Q: A tryptophan sits on a helix of our target, the ribonuclease VapC from Acidobacteriaceae, between a hydrophobic patch and a run of charged residues. How does a 63-residue minibinder meet it?

The target: MEDKAGEVLKILLDTDVISQFTKDVPHPGVHAWLRGAINEDLYLSAISVEEIREGIEMMDTGRKKRRLDQWLTDEVLIDYRARILPVGVEIADLCGRILAAEEKEGRHPDVSDAYIAATARVHGMWLATLNRKHFERLGVELVEF

The starting binder: MSERLRELIRENPEIYRQFFGDESPEEFRYNPFGSIGFLLLALPEGSDEEYEELRRAFREQRR

Here is the predicted structure of the unmutated complex.
Amino acid sequence: MEDKAGEVLKILLDTDVISQFTKDVPHPGVHAWLRGAINEDLYLSAISVEEIREGIEMMDTGRKKRRLDQWLTDEVLIDYRARILPVGVEIADLCGRILAAEEKEGRHPDVSDAYIAATARVHGMWLATLNRKHFERLGVELVEF
Amino acid sequence: MSERLRELIRENPEIYRQFFGDESPEEFRYNPFGSIGFLLLALPEGSDEEYEELRRAFREQRR
Repeated sequence: MEDKAGEVLKILLDTDVISQFTKDVPHPGVHAWLRGAINEDLYLSAISVEEIREGIEMMDTGRKKRRLDQWLTDEVLIDYRARILPVGVEIADLCGRILAAEEKEGRHPDVSDAYIAATARVHGMWLATLNRKHFERLGVELVEF
Repeated sequence: MSERLRELIRENPEIYRQFFGDESPEEFRYNPFGSIGFLLLALPEGSDEEYEELRRAFREQRR
């Protein structure tokens, strides 16, 4: 995907998009979009790693939990090691500005969503998410499925 | 590609198409999201050993 200047558009994947691949009935629009994407243009937030790990740890012991644990450890964290974006000072500072602006208007966005939005904004990335309403006011460009 | 992986793909063409579209099984673009999605749906009852063999076979196809 390219912007109007011909530069390659980089995409941050929200946790809900990543988790579609682990569902029994995944969202077909997410699958079609991802088949057309170039893997090297896809980025993850460290926040999504936390959310995925938490979800795996909440699962009952069993075959699927072991497979998802192995998938996160041995595939995602390995393949994306250079494309998992950390939360540094610049992202944290912007996240605080986002949260304060929303709270002054009487809204209370999820802190993790604010961090994900801040990550996309600091890196000039578009965000792929199925929770568009959670991000529409946070100043991030959103991928159309 | 391993014979076990070929057989699994051949037996689950609709699941394969869901994650890899019309890409040839010999030339598909590996990514960790497609591989986990396919294996979870195509091999829900497989042993850990069978699963690991097929997971590694998928991963080796990315080259």

A: The binder's third helix lies against that residue, Trp71, and its fourth faces the charged run. All structures and binding effects here are model predictions, untested by experiment. Each mutant builds on the reference, the best design so far.

Q: Would glutamine in place of the binder's Gly21 improve predicted binding?

A: No, it is a large setback. This loop glycine only grazes the target's Arg35, yet the mutant has no reliable pose. Perhaps the loop needs a backbone shape that glycine adopts more easily.

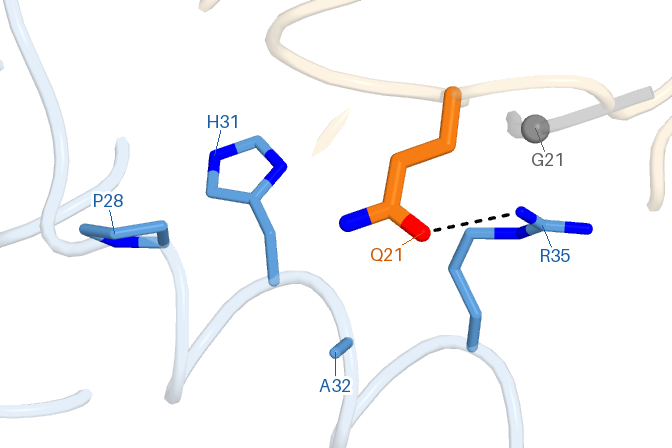
Glutamine replacing Gly21 near the target's His31 and Arg35, with the old side chain gray, the new orange and target residues blue, as in every close-up. Dashes in these pictures mark polar contacts in a single prediction; the text follows the consensus of the predictions, so the two can differ.

Q: How is modelled binding affected by histidine in place of Tyr30, tyrosine in place of Leu41 and threonine in place of Glu52?

A: Negatively. Tyr41 extends leucine's contact with the target's Asp24, adding hydrogen bonds to nearby backbone and Lys64. However, His30 drops the bonds to the target's Asn39 and Glu75, and Thr52 drops the one to Gln70. No single mutation can be blamed.

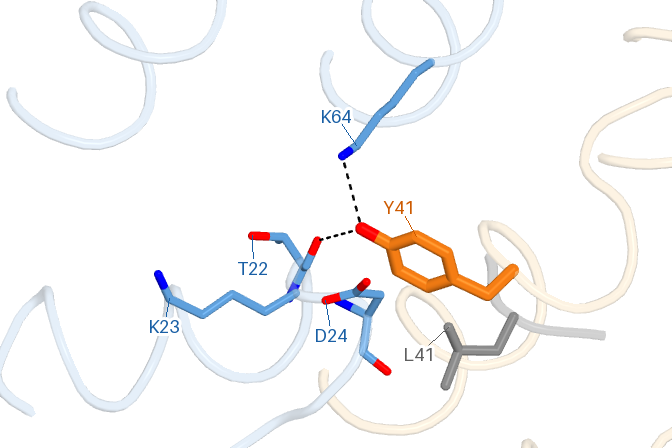
Tyrosine replacing Leu41 beside the target's Thr22, Lys23, Asp24 and Lys64.

Q: Describe binding with tyrosine in place of Phe33 and aspartate in place of Leu41.

A: It is predicted to be far weaker, with no dependable pose. Phe33 normally nestles among the target's Leu13, Ile18, Phe21, Leu34, Trp71 and Tyr80. A hydroxyl may be costly to bury there, or Asp41 may repel the target's Asp24.

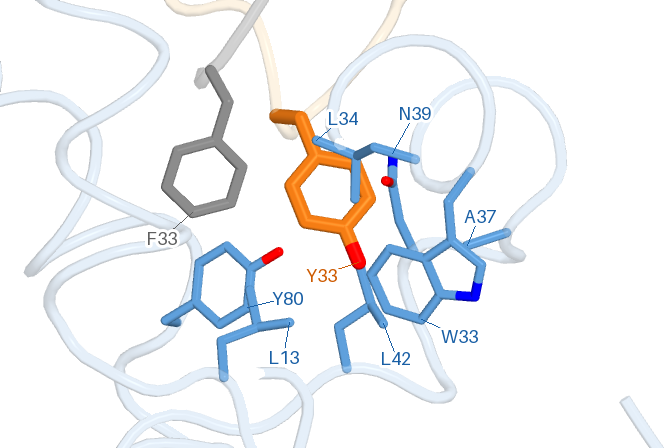
Tyrosine replacing Phe33, overlaid on the earlier pose near the target's Leu13, Leu34 and Tyr80.

Q: Is computed affinity lower or higher with tyrosine in place of Pro44?

A: Lower. This loop proline only brushes the target's Arg63 and Arg67. Tyr44 makes a backbone hydrogen bond to Arg67, and the binder's Arg55 gains a salt bridge to Asp74, so the contacts don't explain the decline.

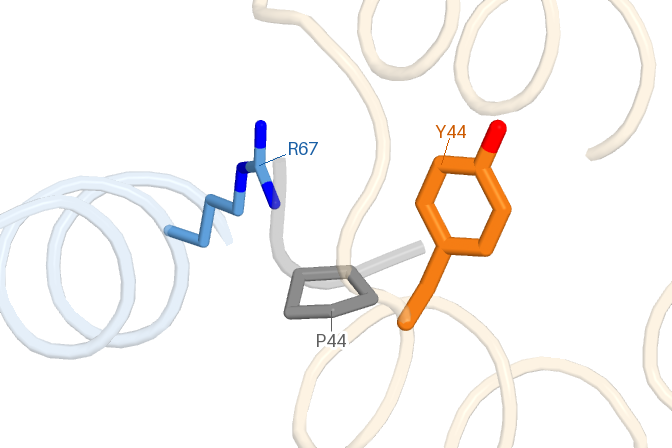
Tyrosine replacing Pro44 by the target's Arg67, with the old binder overlaid on the new pose.

Q: Is the mutant with glutamate in place of Leu41 and lysine in place of Tyr51 a stronger or weaker binder?

A: Much weaker in the model, which finds no convincing pose. Leu41 rests on the target's Asp24 and Tyr51 on its Arg67, so each replacement plausibly meets a like charge.

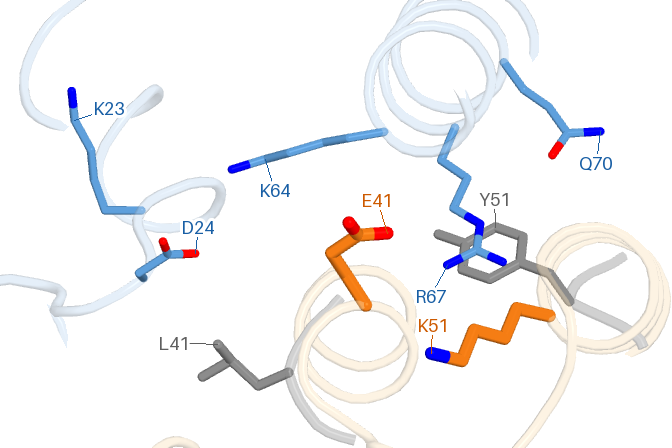
Glutamate replacing Leu41 and lysine replacing Tyr51, overlaid on the earlier pose near the target's Asp24 and Arg67.

Q: Would glutamine in place of Leu41, with aspartate in place of Glu45, improve on the reference?

A: Yes, it is a predicted improvement, and both carry forward. Gln41 trades packing on the target's Asp24 for a hydrogen bond to its backbone, while the shorter Asp45 slips out of a salt bridge with Arg63. A neutral amide may suit that polar loop, though neither mutation appears alone.

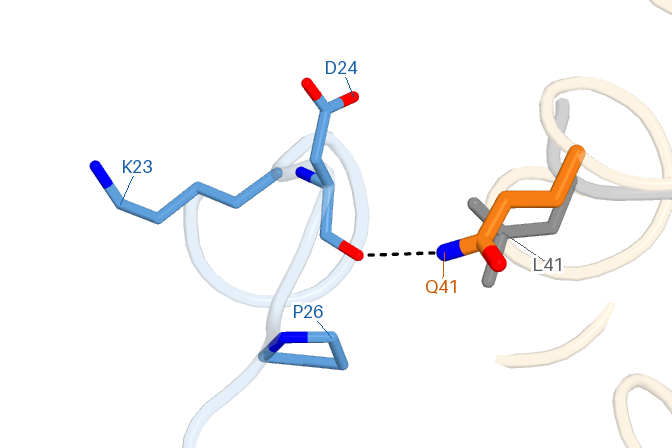
Glutamine replacing Leu41 beside the target's Lys23, Asp24 and Pro26.

Q: What do serine in place of Phe28, leucine in place of Gly34 and phenylalanine in place of Tyr51 do to predicted binding?

A: They strengthen it, and all join the reference. Where glycine hardly reaches the target, the binder's Leu34 packs against the target's Phe21, Leu34 and Arg35. Position 28 makes no lasting contact either way, and Phe51 still leans on Arg67. Filling the gap in helix three is a likely contributor, but the three share the credit.

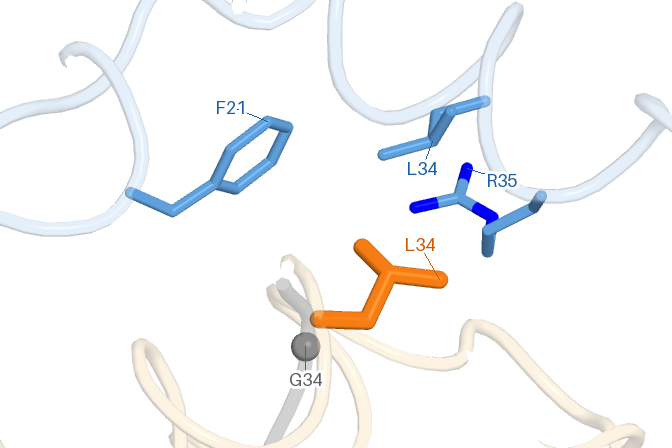
Leucine replacing Gly34 against the target's Phe21, Leu34 and Arg35.

Q: How does the mutant with phenylalanine in place of the binder's Leu34 and tryptophan in place of Leu43 compare?

A: It is expected to bind more weakly. Phe34 additionally reaches the target's His31, and Trp43 keeps the backbone bond to Arg67. But the binder's Phe33 loses contact with the target's Leu44, and its Arg62 with Asp79, so the extra bulk may shift the fit.

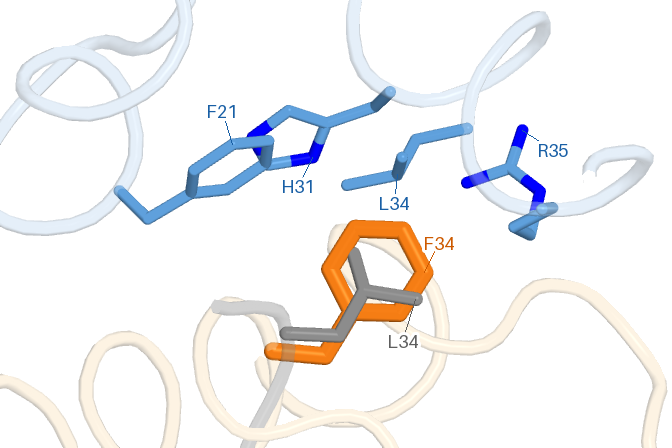
Phenylalanine replacing Leu34 among the target's Phe21, His31, Leu34 and Arg35.

Q: Does modelled affinity fall or rise with serine in place of Asp48?

A: It falls sharply. Asp48, in helix four, forms salt bridges with the target's Arg66 and Arg67, whereas serine manages only a hydrogen bond to Arg66. Those arginines appear to need a negative partner.

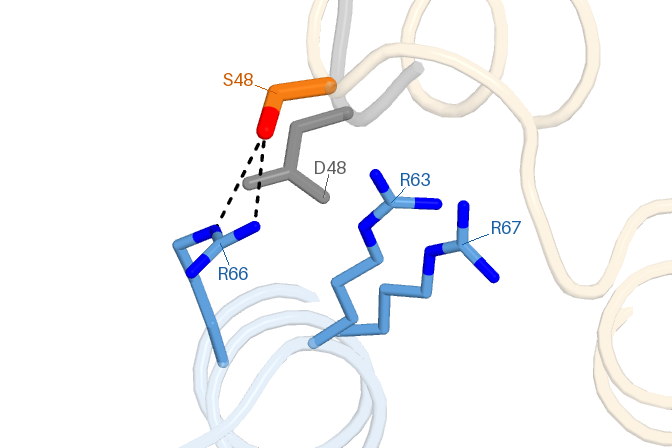
Serine replacing Asp48 near the target's Arg63, Arg66 and Arg67.

Q: Does asparagine in place of Phe33 make a stronger or weaker binder?

A: A far weaker one, by prediction. Asparagine touches the target's Phe21 and hydrogen-bonds to Tyr80, but gives up Leu13, Ile18, Leu44 and Trp71. A small polar group presumably leaves this hydrophobic pocket underfilled.

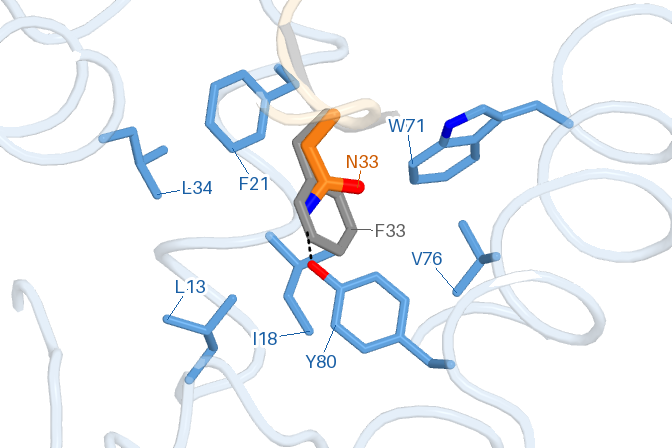
Asparagine replacing Phe33 among the target's Leu13, Ile18, Phe21, Trp71 and Tyr80.

Q: Would phenylalanine in place of Ile36 improve the reference?

A: No, the model indicates a setback. Isoleucine rests on the target's Trp71, and the ring adds Arg67 and Leu68. Meanwhile the binder's Phe19, Tyr30 and Pro32 each lose a contact, suggesting that the ring nudges helix three and its neighbors aside.

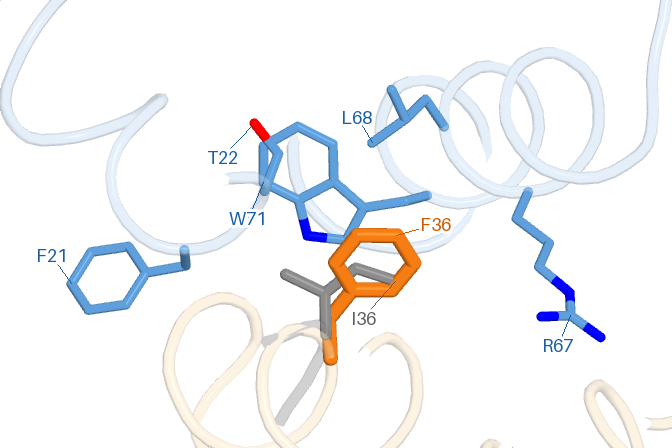
Phenylalanine replacing Ile36 by the target's Arg67, Leu68 and Trp71.

Q: How is predicted binding affected by arginine in place of Pro44 and glycine in place of Arg62?

A: Very negatively. Arg44 gains a salt bridge to the target's Asp24, and its backbone bond moves from Arg67 to Arg63. Gly62 forfeits the salt bridge to Asp79. That loss may matter, as may removing a proline that stiffens the loop.

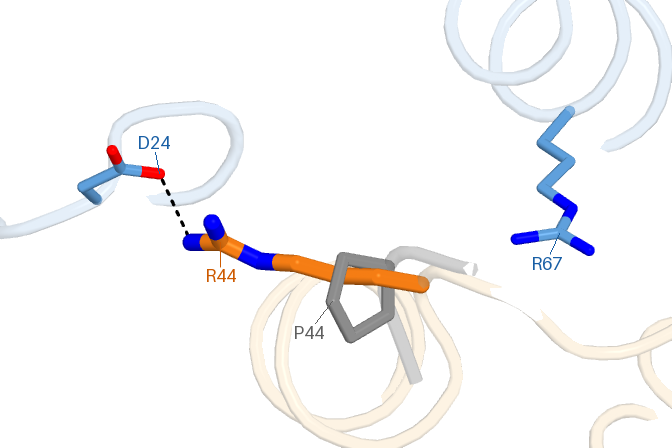
Arginine replacing Pro44 near the target's Asp24 and Arg67.

Q: Describe binding with proline in place of Arg29 and glutamate in place of Leu40.

A: It is computed to be much weaker. Pro29 loses arginine's hydrogen bonds to the target backbone at Arg35 and Ala37. Glu40 scarcely meets the target's Lys64, Arg67 and Leu68, where leucine packs. Despite their charges, lysine and arginine have greasy stems that may prefer leucine, though either mutation could be responsible.

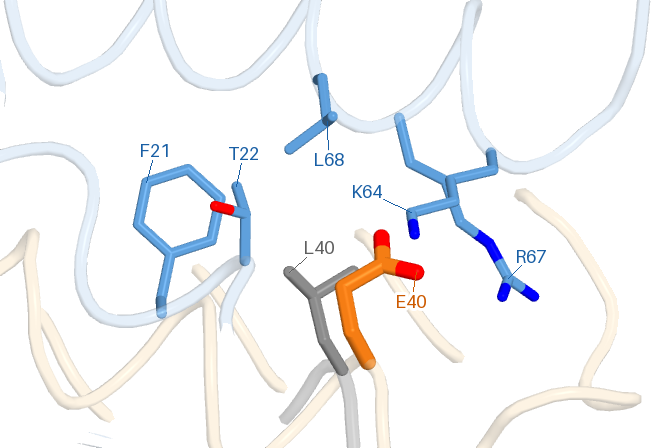
Glutamate replacing Leu40 near the target's Lys64, Arg67 and Leu68.

Q: Is expected affinity lower or higher with serine in place of Gln18 and tryptophan in place of Pro44?

A: Far lower, and the pose becomes uncertain. In the reference, Gln18 bonds through its backbone to the target's His31, and Pro44 likewise to Arg67. The cause is unclear, but replacing this proline again accompanies a decline.

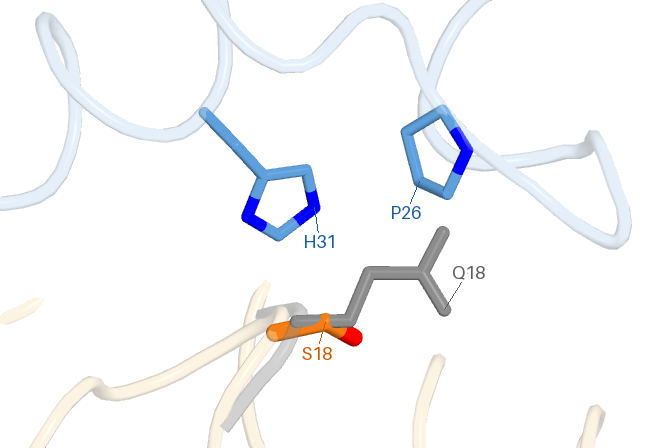
Serine replacing Gln18 near the target's Pro26 and His31.

Q: Is the binder stronger or weaker with phenylalanine in place of Tyr30?

A: Stronger in the prediction, so this becomes the reference. Tyrosine hydrogen-bonds to the target's Glu75 and Asp79, while phenylalanine merely skims Asn39. The binder's Arg62 gains a salt bridge to Glu75, so removing the hydroxyl may free that acid for a better partner.

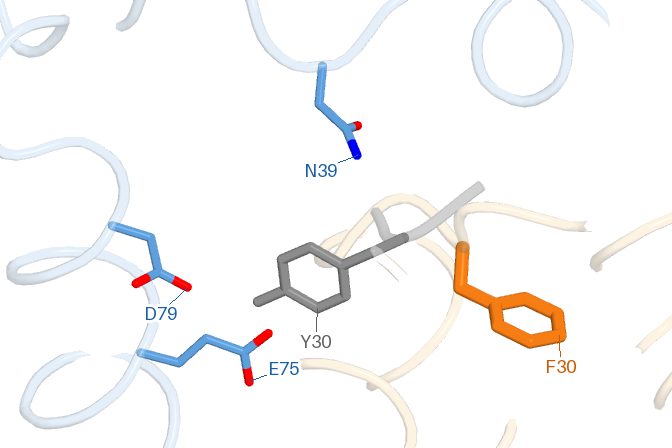
Phenylalanine replacing Tyr30 near the target's Asn39, Glu75 and Asp79.

Q: Would glutamate in place of Asn31, glutamine in place of Asp48 and leucine in place of Glu52 be an improvement?

A: No, a large predicted setback, with no trustworthy pose. The mutations remove an asparagine bonded to the target's Asn39, the charge facing Arg66 and Arg67, and a glutamate lying on Gln70, close to the like-charged Asp74. Neutralizing position 48 is a suspect, given the serine result.

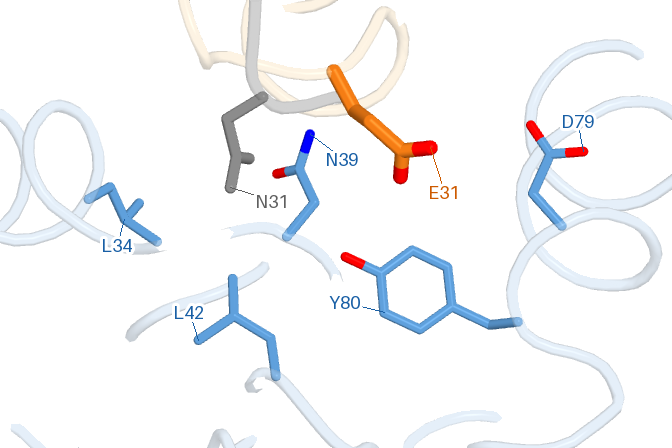
Glutamate replacing Asn31, overlaid on the earlier pose near the target's Asn39, Asp79 and Tyr80.

Q: How does binding respond to tyrosine in place of Phe20, leucine in place of Pro32 and asparagine in place of the binder's Leu34?

A: Modelled binding drops steeply. Position 20 stays marginal, and Leu32 keeps the backbone bond to the target's Trp71 while packing more widely. Asn34, however, largely abandons leucine's packing on the target's His31, Leu34 and Arg35. That loss, or removing the proline that starts helix three, could explain it.

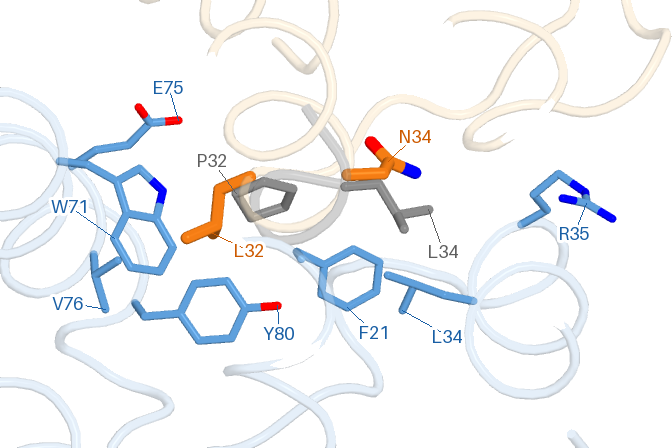
Leucine replacing Pro32 and asparagine replacing Leu34, near the target's Leu34, Arg35, Trp71 and Tyr80.

Q: Which design is best overall?

A: The one carrying Ser28, Phe30, Leu34, Gln41, Asp45 and Phe51. It is predicted to bind far better than the start, with a confidently modelled interface.

Its sequence: MSERLRELIRENPEIYRQFFGDESPEESRFNPFLSIGFLLQALPDGSDEEFEELRRAFREQRR

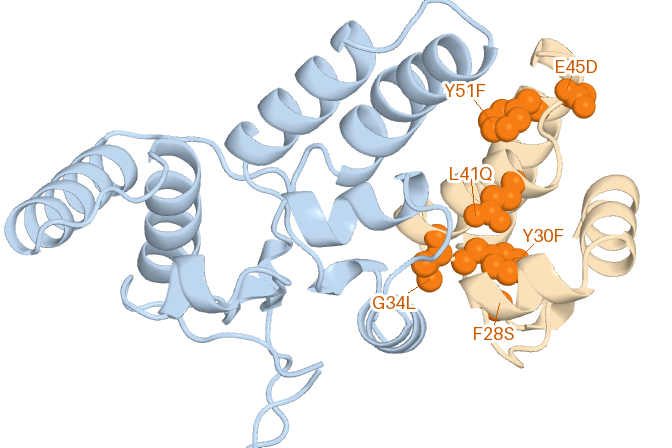
The final complex, target pale blue and binder pale orange, with side chains that differ from the start as orange spheres.

Q: What does this target want from a binder?

A: The predictions favor a hydrophobic third helix, with Phe33 in the pocket by the target's Trp71 and Tyr80, flanked by medium-sized aliphatic residues at binder positions 34, 36 and 40. Around it they favor complementary charges: Asp48 facing the target's Arg66 and Arg67, and Arg55, Arg59 and Arg62 facing its Glu75 and Asp79. The binder does best keeping Gly21 and Pro44, with phenylalanine at 30. The predictions discourage a polar residue at 33, a ring at 36 and a neutral residue at 48. Less certainly, since these come with other mutations, they discourage acids at 40 or 41, lysine at 51 and bulkier or polar residues at 34.